Engineer: A methionine on a loop, next to a strand phenylalanine, marks this site on the thiamine-binding protein from Trueperella.

The target is: MLLAFSIAPQTSDQPDGSVSEAVAAAVKIVNESGLPNETTSMFTTLEGEWDEVMAVVKACVEELEKRTPRISLVMKADIRPGYTGQITAKVERVNKLLEQ

The starting 70-residue minibinder is: SSEYYKEVLELAKDPKTKKALYNYFGGSEKKVNEFISTFEKYVKKVGDDEDLLFYLDMFVAIVFDAIANQ

Predicted starting complex, target first:
């Protein structure tokens, strides 16, 4: 499956400016997962089996729970059984379209 | 439809919605501006491309999530 997600600590409760550290911690978890991934400034895309992908997202949530009392999580999944390499194909296609 | 995404983009530019996005992005006006400008690029290029539509739906979801968490 391919999953796009955005995880945001709710800074309305935490106006201290440490959001960059929380985001960096989540990105590190994604990078260390060994799953194909890409992070834009807006959201992260992750590819793998259901349980592998969701375990990474859960680890990101658990890390942010150490830093903030409230988290917003937005996700979209593209579930295509038997398809792989979709991060490379989809991201490259989108980047080329946006550069035109 | 392309008209739907244009309507959500205009909603994202509304001052009240921008405030919601500001809170969503941890008090970063820079990230709000990047979000809106990138969303606009996707809206302008989308046509029928399903890969662009996939990411456009992420922008839409973030706008409504930010509003809902006010």

Analyst: Every structure and binding outcome here is computed; none is measured.

Engineer: In the binder's helix 3, Y42 rests against target V94 and L98. What does Y42F do?

Analyst: Predicted binding is about the same, so the start remains the incumbent, our running best. Phenylalanine keeps both contacts, suggesting the hydroxyl adds little.

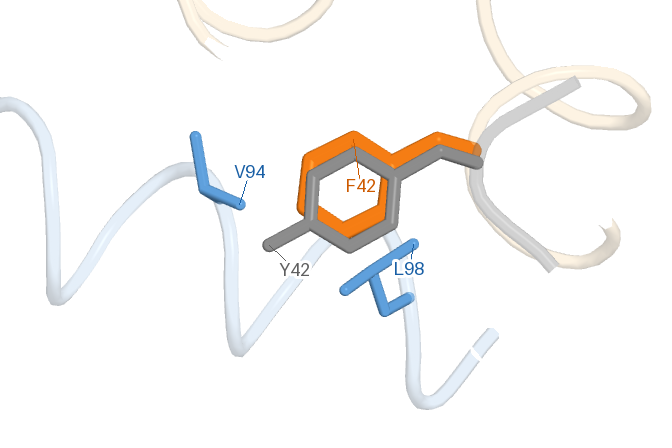
Y42F beside target V94 and L98, with the old side chain gray, the new one orange and target residues blue. These views use one predicted model apiece and draw its polar contacts as dashes; the text counts only contacts that most of the models share.

Engineer: And D51N+L53F+I62V in helix 4? D51 forms salt bridges with target K90 and R93, L53 grazes target K76, and I62 meets target S6.

Analyst: The model sees no real change, and the incumbent stays. N51 trades the bridges for a hydrogen bond to target K90, F53 stays peripheral, and V62 meets target V74. Gains and losses may cancel.

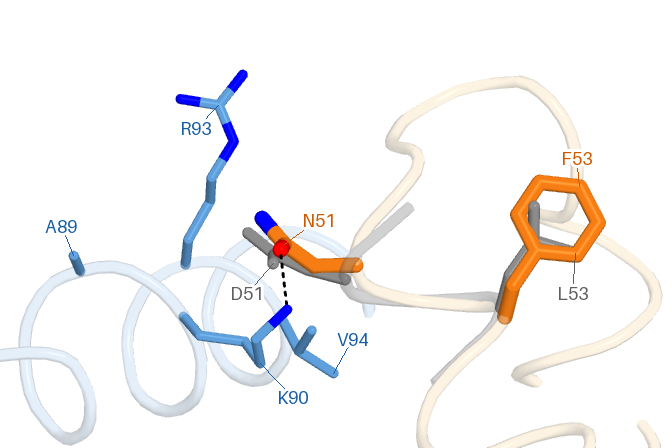
D51N+L53F with target A89, K90, R93 and V94.

Engineer: What about L52P+F54H+Y55L? L52 touches target V94 and L97; F54, target L2, A4, K76 and D78; and Y55, target F43, K90 and V94.

Analyst: That variant is less likely to bind, by the model, and is dropped. It has no reliable placement on the target. Proline may disrupt helix 4, but losing either original ring could also matter.

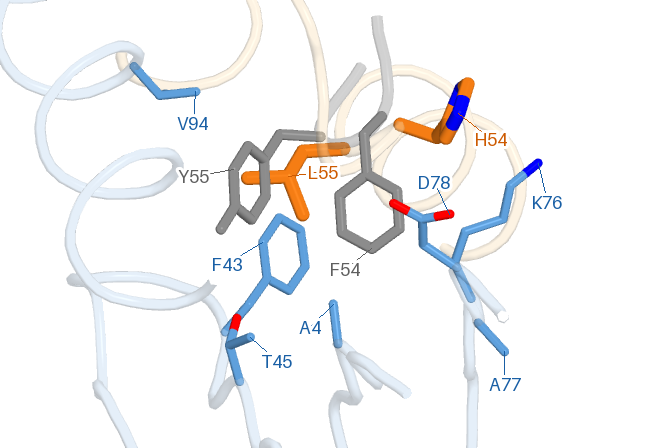
F54H+Y55L with target A4, F43, K76 and V94.

Engineer: F25, in helix 2, has no consistent target contact. What does F25Q do?

Analyst: It is predicted to boost binding and is carried forward. Glutamine hydrogen-bonds to target S6 and the backbone of target I7 and M42, while touching target V23 and M42. Its amide probably finds polar partners that phenylalanine cannot use.

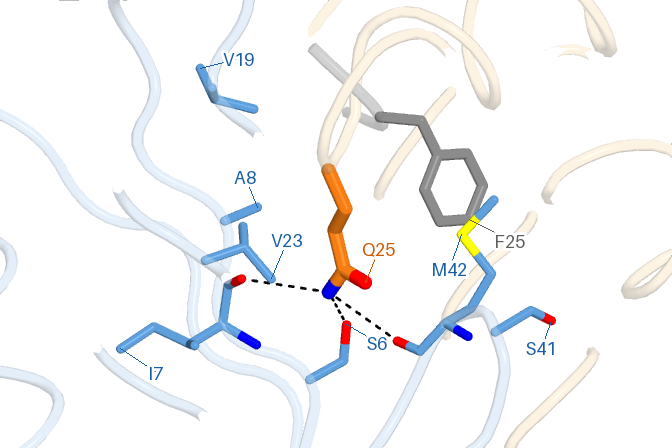
F25Q among target S6, I7, V23 and M42.

Engineer: And Q25W+K31Y+M58L? Q25 makes those bonds, K31 in helix 3 touches target S41, and M58 in helix 4 covers target A4, F5, S6, F43 and V74.

Analyst: By the model, this variant is more likely to bind, and becomes the incumbent. W25 lies on target A8, Y31 on target V19 and V23, and L58 on target A4, F43, V74, M75 and K76. Nonpolar packing may outweigh the lost hydrogen bonds, though no single edit can take credit.

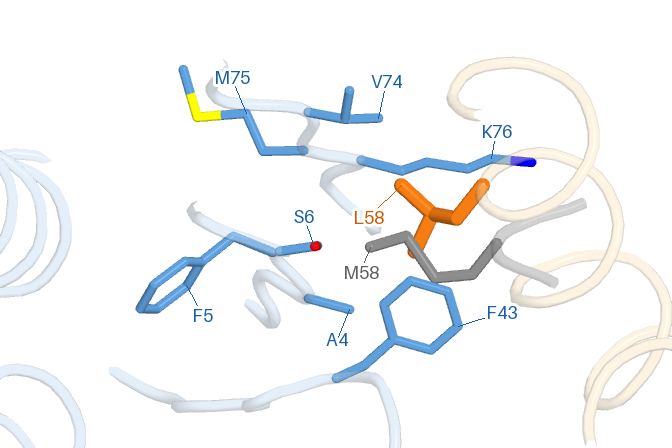
M58L against target A4, F43, V74, M75 and K76.

Engineer: E34, in helix 3, leans on target S41 and M42. What follows from E34K?

Analyst: Predicted binding holds level, so E34 stays. Lysine keeps both contacts and adds a hydrogen bond to target S41's backbone. Both partners are uncharged, which may explain the indifference to charge.

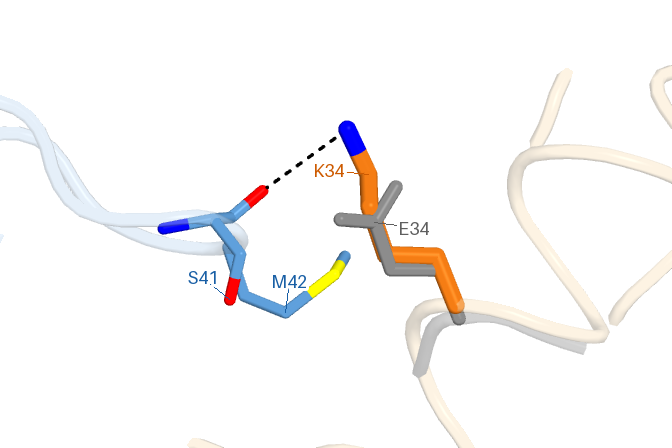
E34K beside target S41 and M42.

Engineer: Take E34D+K45Y+F54Y+F59N. E34 touches that same pair, and K45 in helix 3 bonds to target Q100's backbone. In helix 4, F54 covers target A4 and K76 through D78, and F59 target M42 and F43.

Analyst: This is predicted to diminish binding sharply, and is discarded. D34 nearly loses contact and N59 leaves target M42, although Y45 keeps the bond and Y54 bonds to the backbone of target A4 and K76. Poorer packing around the methionine is one plausible cause.

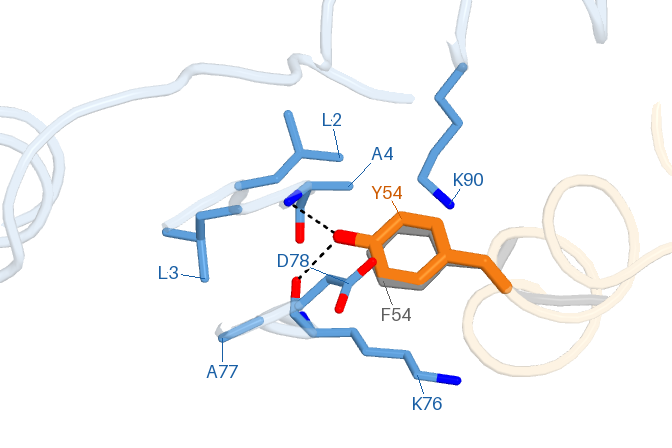
F54Y with target A4, K76, D78 and K90.

Engineer: D65, in helix 4, only brushes target S72 and V74. How does D65L fare?

Analyst: It is more likely to bind, by the model, and is kept. Leucine is just as marginal, so contacts do not explain the gain. It may stabilize the helix or remove an unhelpful charge.

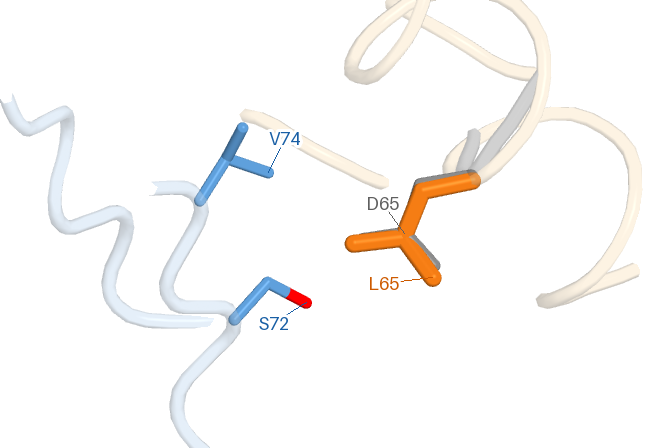
D65L near target S72 and V74.

Engineer: And K41L, where the binder's helix 3 just reaches target L98?

Analyst: Modelled binding is essentially unchanged, and the incumbent stands. Leucine settles against target L98, but that nonpolar contact seems insufficient alone.

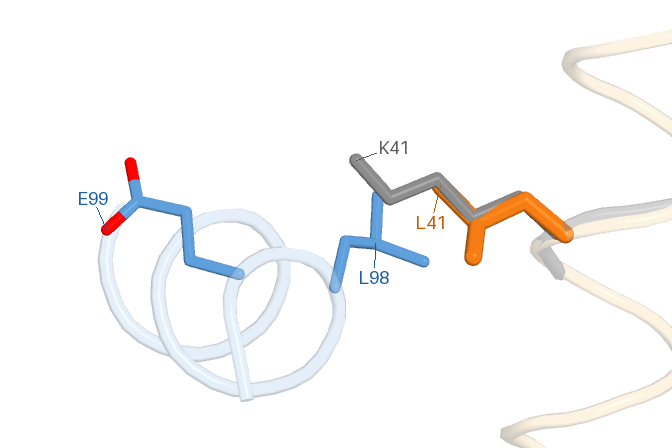
K41L near target L98 and E99.

Engineer: With L65 in the binder, E34 still touches target S41 and M42. What does E34K do now?

Analyst: Predicted binding again holds steady, so it is not adopted. Lysine touches only target M42, suggesting that this position's contact with the serine is dispensable.

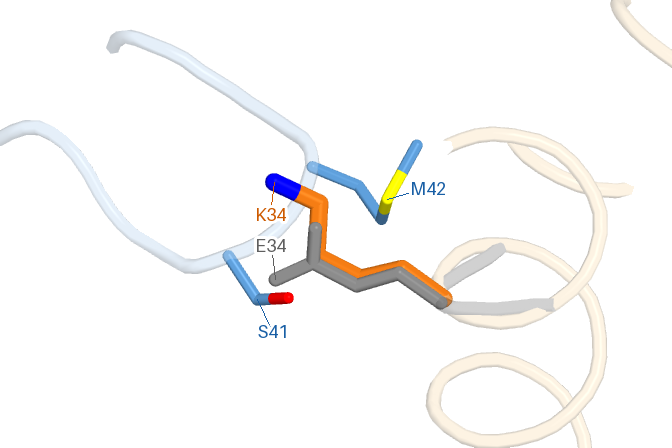
E34K with target S41 and M42.

Engineer: F59 sits against target M42 and F43. What about F59W?

Analyst: That variant is far less likely to bind, by the model, so F59 stays. Tryptophan retains target F43 but loses M42, and binder N69 loses its hydrogen bond to target S72. The larger ring probably fits poorly and shifts helix 4.

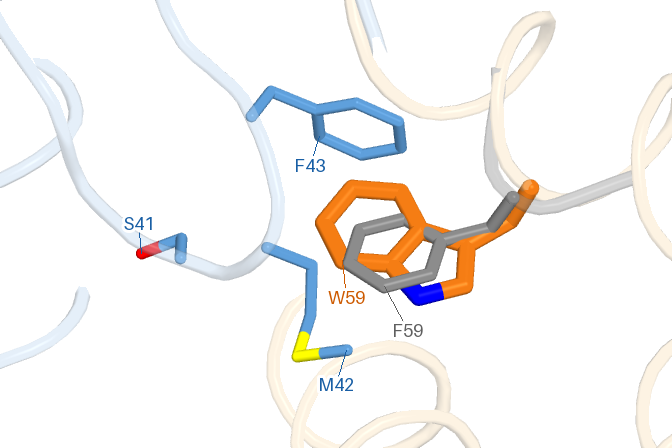
F59W beside target S41, M42 and F43.

Engineer: Consider E34K+K41L+L53E+A61D. E34 touches target S41 and M42, while K41, L53 and A61 skim target L98, K76 and V74, respectively.

Analyst: The set is predicted to boost binding and is carried forward. K34 meets target M42 and L41 target L98. In helix 4, E53 has no lasting contact, D61 remains marginal, and D57 gains packing against target K76. E34K and K41L are each neutral alone, so the gain may come from their pairing or from the added acids complementing that target lysine.

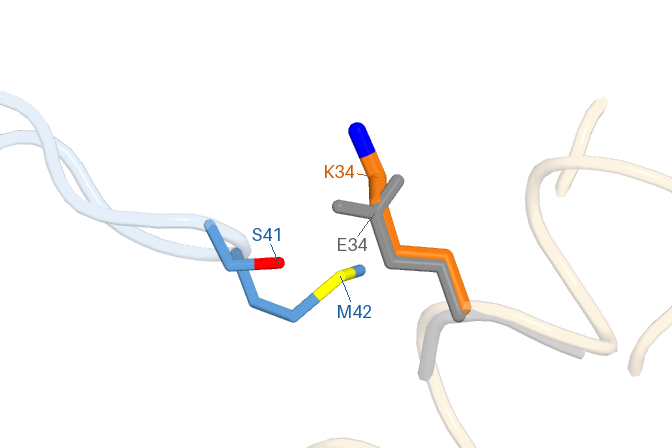
E34K next to target S41 and M42.

Engineer: W25 now lies on target A8 and M42. What happens with W25F?

Analyst: It is predicted to diminish binding, so tryptophan stays. Phenylalanine keeps both partners, but hydrogen bonds from binder T38 to target S41 and binder N69 to target R70 disappear. The bigger ring may seat the binder better.

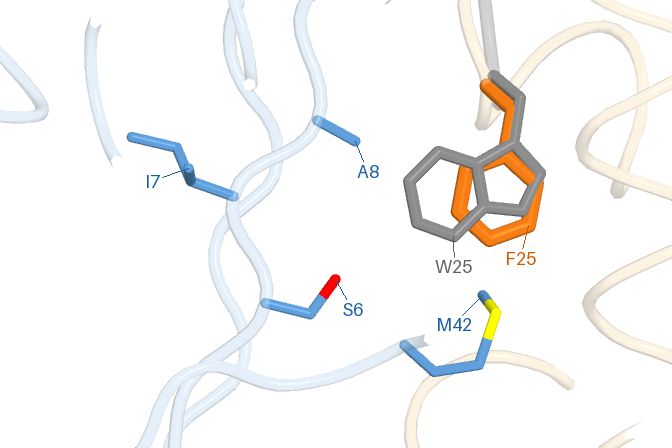
W25F with target S6, I7, A8 and M42.

Engineer: And G27L+Y42F+D49W+Y55F? In the binder's loops, G27 grazes target P15 and D49 pairs with target R93. Y42 touches target V94 and L98, while Y55 contacts target A4, F43 and V94 and hydrogen-bonds to target T45.

Analyst: By the model, it is much less likely to bind, and is set aside. No dependable bound arrangement emerges. Y42F alone is neutral in the starting design, so suspicion falls on losing glycine's flexibility, the salt bridge or Y55's hydroxyl.

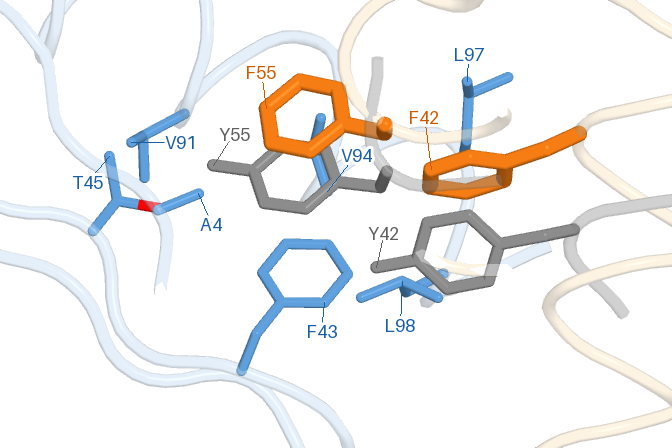
Y55F+Y42F with target A4, F43, T45, V94 and L98.

Engineer: L56, in helix 4, makes no regular target contact. What does L56V do?

Analyst: Predicted binding is much the same, and L56 stays. Valine also stays clear of the target, and some packing lost by neighbours seems tolerable.

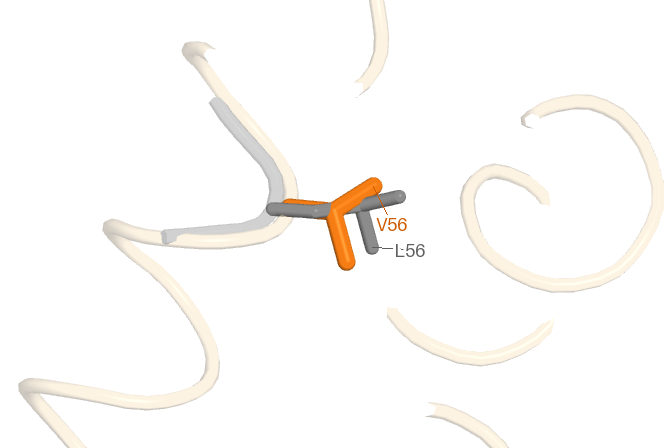
L56V, with no target residue close enough to draw.

Engineer: N33, in helix 3, also lacks a target partner. And N33K?

Analyst: The model finds binding about equally likely, so the incumbent holds. Binder K34 gains a bond to target S41's backbone, but K33 finds no partner, probably explaining the flat result.

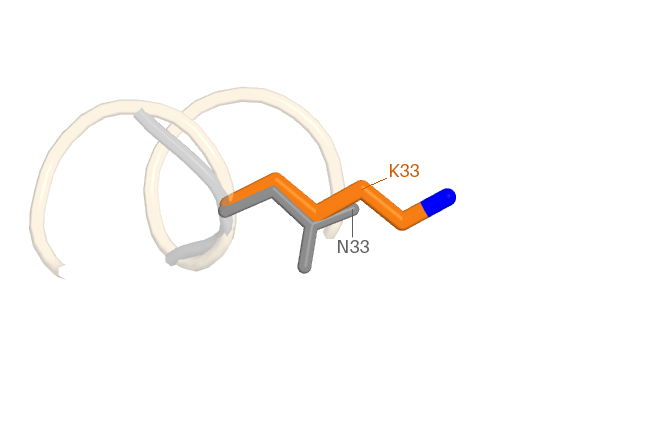
N33K, with no target residue within drawing range.

Engineer: What about E29V+L52K+F59Y? E29 in helix 3 has no stable contact, L52 touches target V94, L97 and L98, and F59 target M42 and F43.

Analyst: These edits are predicted to diminish binding greatly, and are rejected. V29 stays clear and Y59 keeps both partners, but K52 only skims target L97, and binder D49 loses its bridge to target R93. Lysine probably suits that nonpolar patch poorly, though Y59's hydroxyl may also cost something.

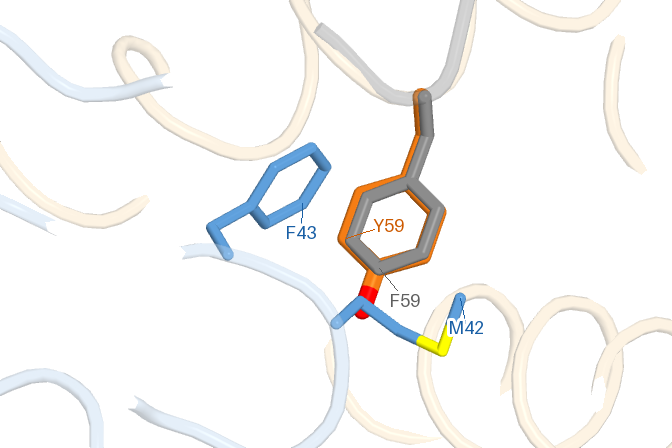
F59Y against target M42 and F43.

Engineer: Which design comes out best overall?

Analyst: The one carrying F25W+K31Y+E34K+K41L+L53E+M58L+A61D+D65L. By the model, it is far more likely to bind than the start, and its interface is confidently predicted.

Its sequence is: SSEYYKEVLELAKDPKTKKALYNYWGGSEKYVNKFISTFELYVKKVGDDEDLEFYLDLFVDIVFLAIANQ

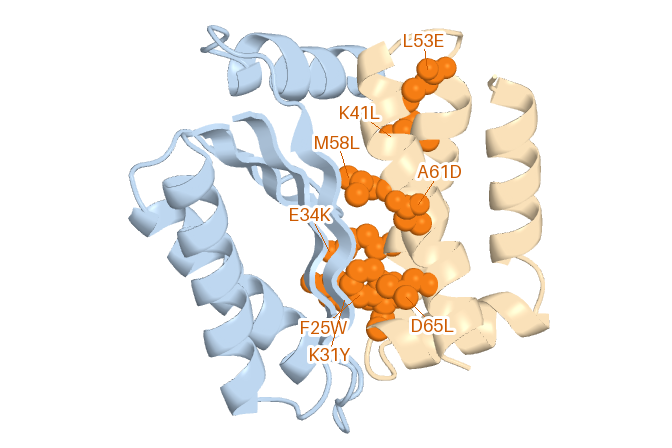
The final complex, with the target pale blue, the binder pale orange and side chains that differ from the start as orange spheres.

Engineer: What does this target want from a binder?

Analyst: The predictions favor a largely nonpolar helix face, with binder F54, Y55, L58 and I62 on the target's strands and F59 against target M42 and F43. Binder Y42 and L52 cover the target helix around V94 and L98, and binder Y31 reaches target V19 and V23. At binder position 25, glutamine and tryptophan each fare better than phenylalanine.

Around that core, the favored design pairs binder D49, D51 and D57 with target R93, K90 and K76, although D51's charge appears replaceable. Leucine is preferred to aspartate at binder position 65, while positions 33, 34 and 56 tolerate the edits tried.

The clearest predicted liability is tryptophan at binder position 59. Asparagine or tyrosine there, proline or lysine at 52, and replacements of F54 or Y55 also look risky, but that evidence comes only from combined edits.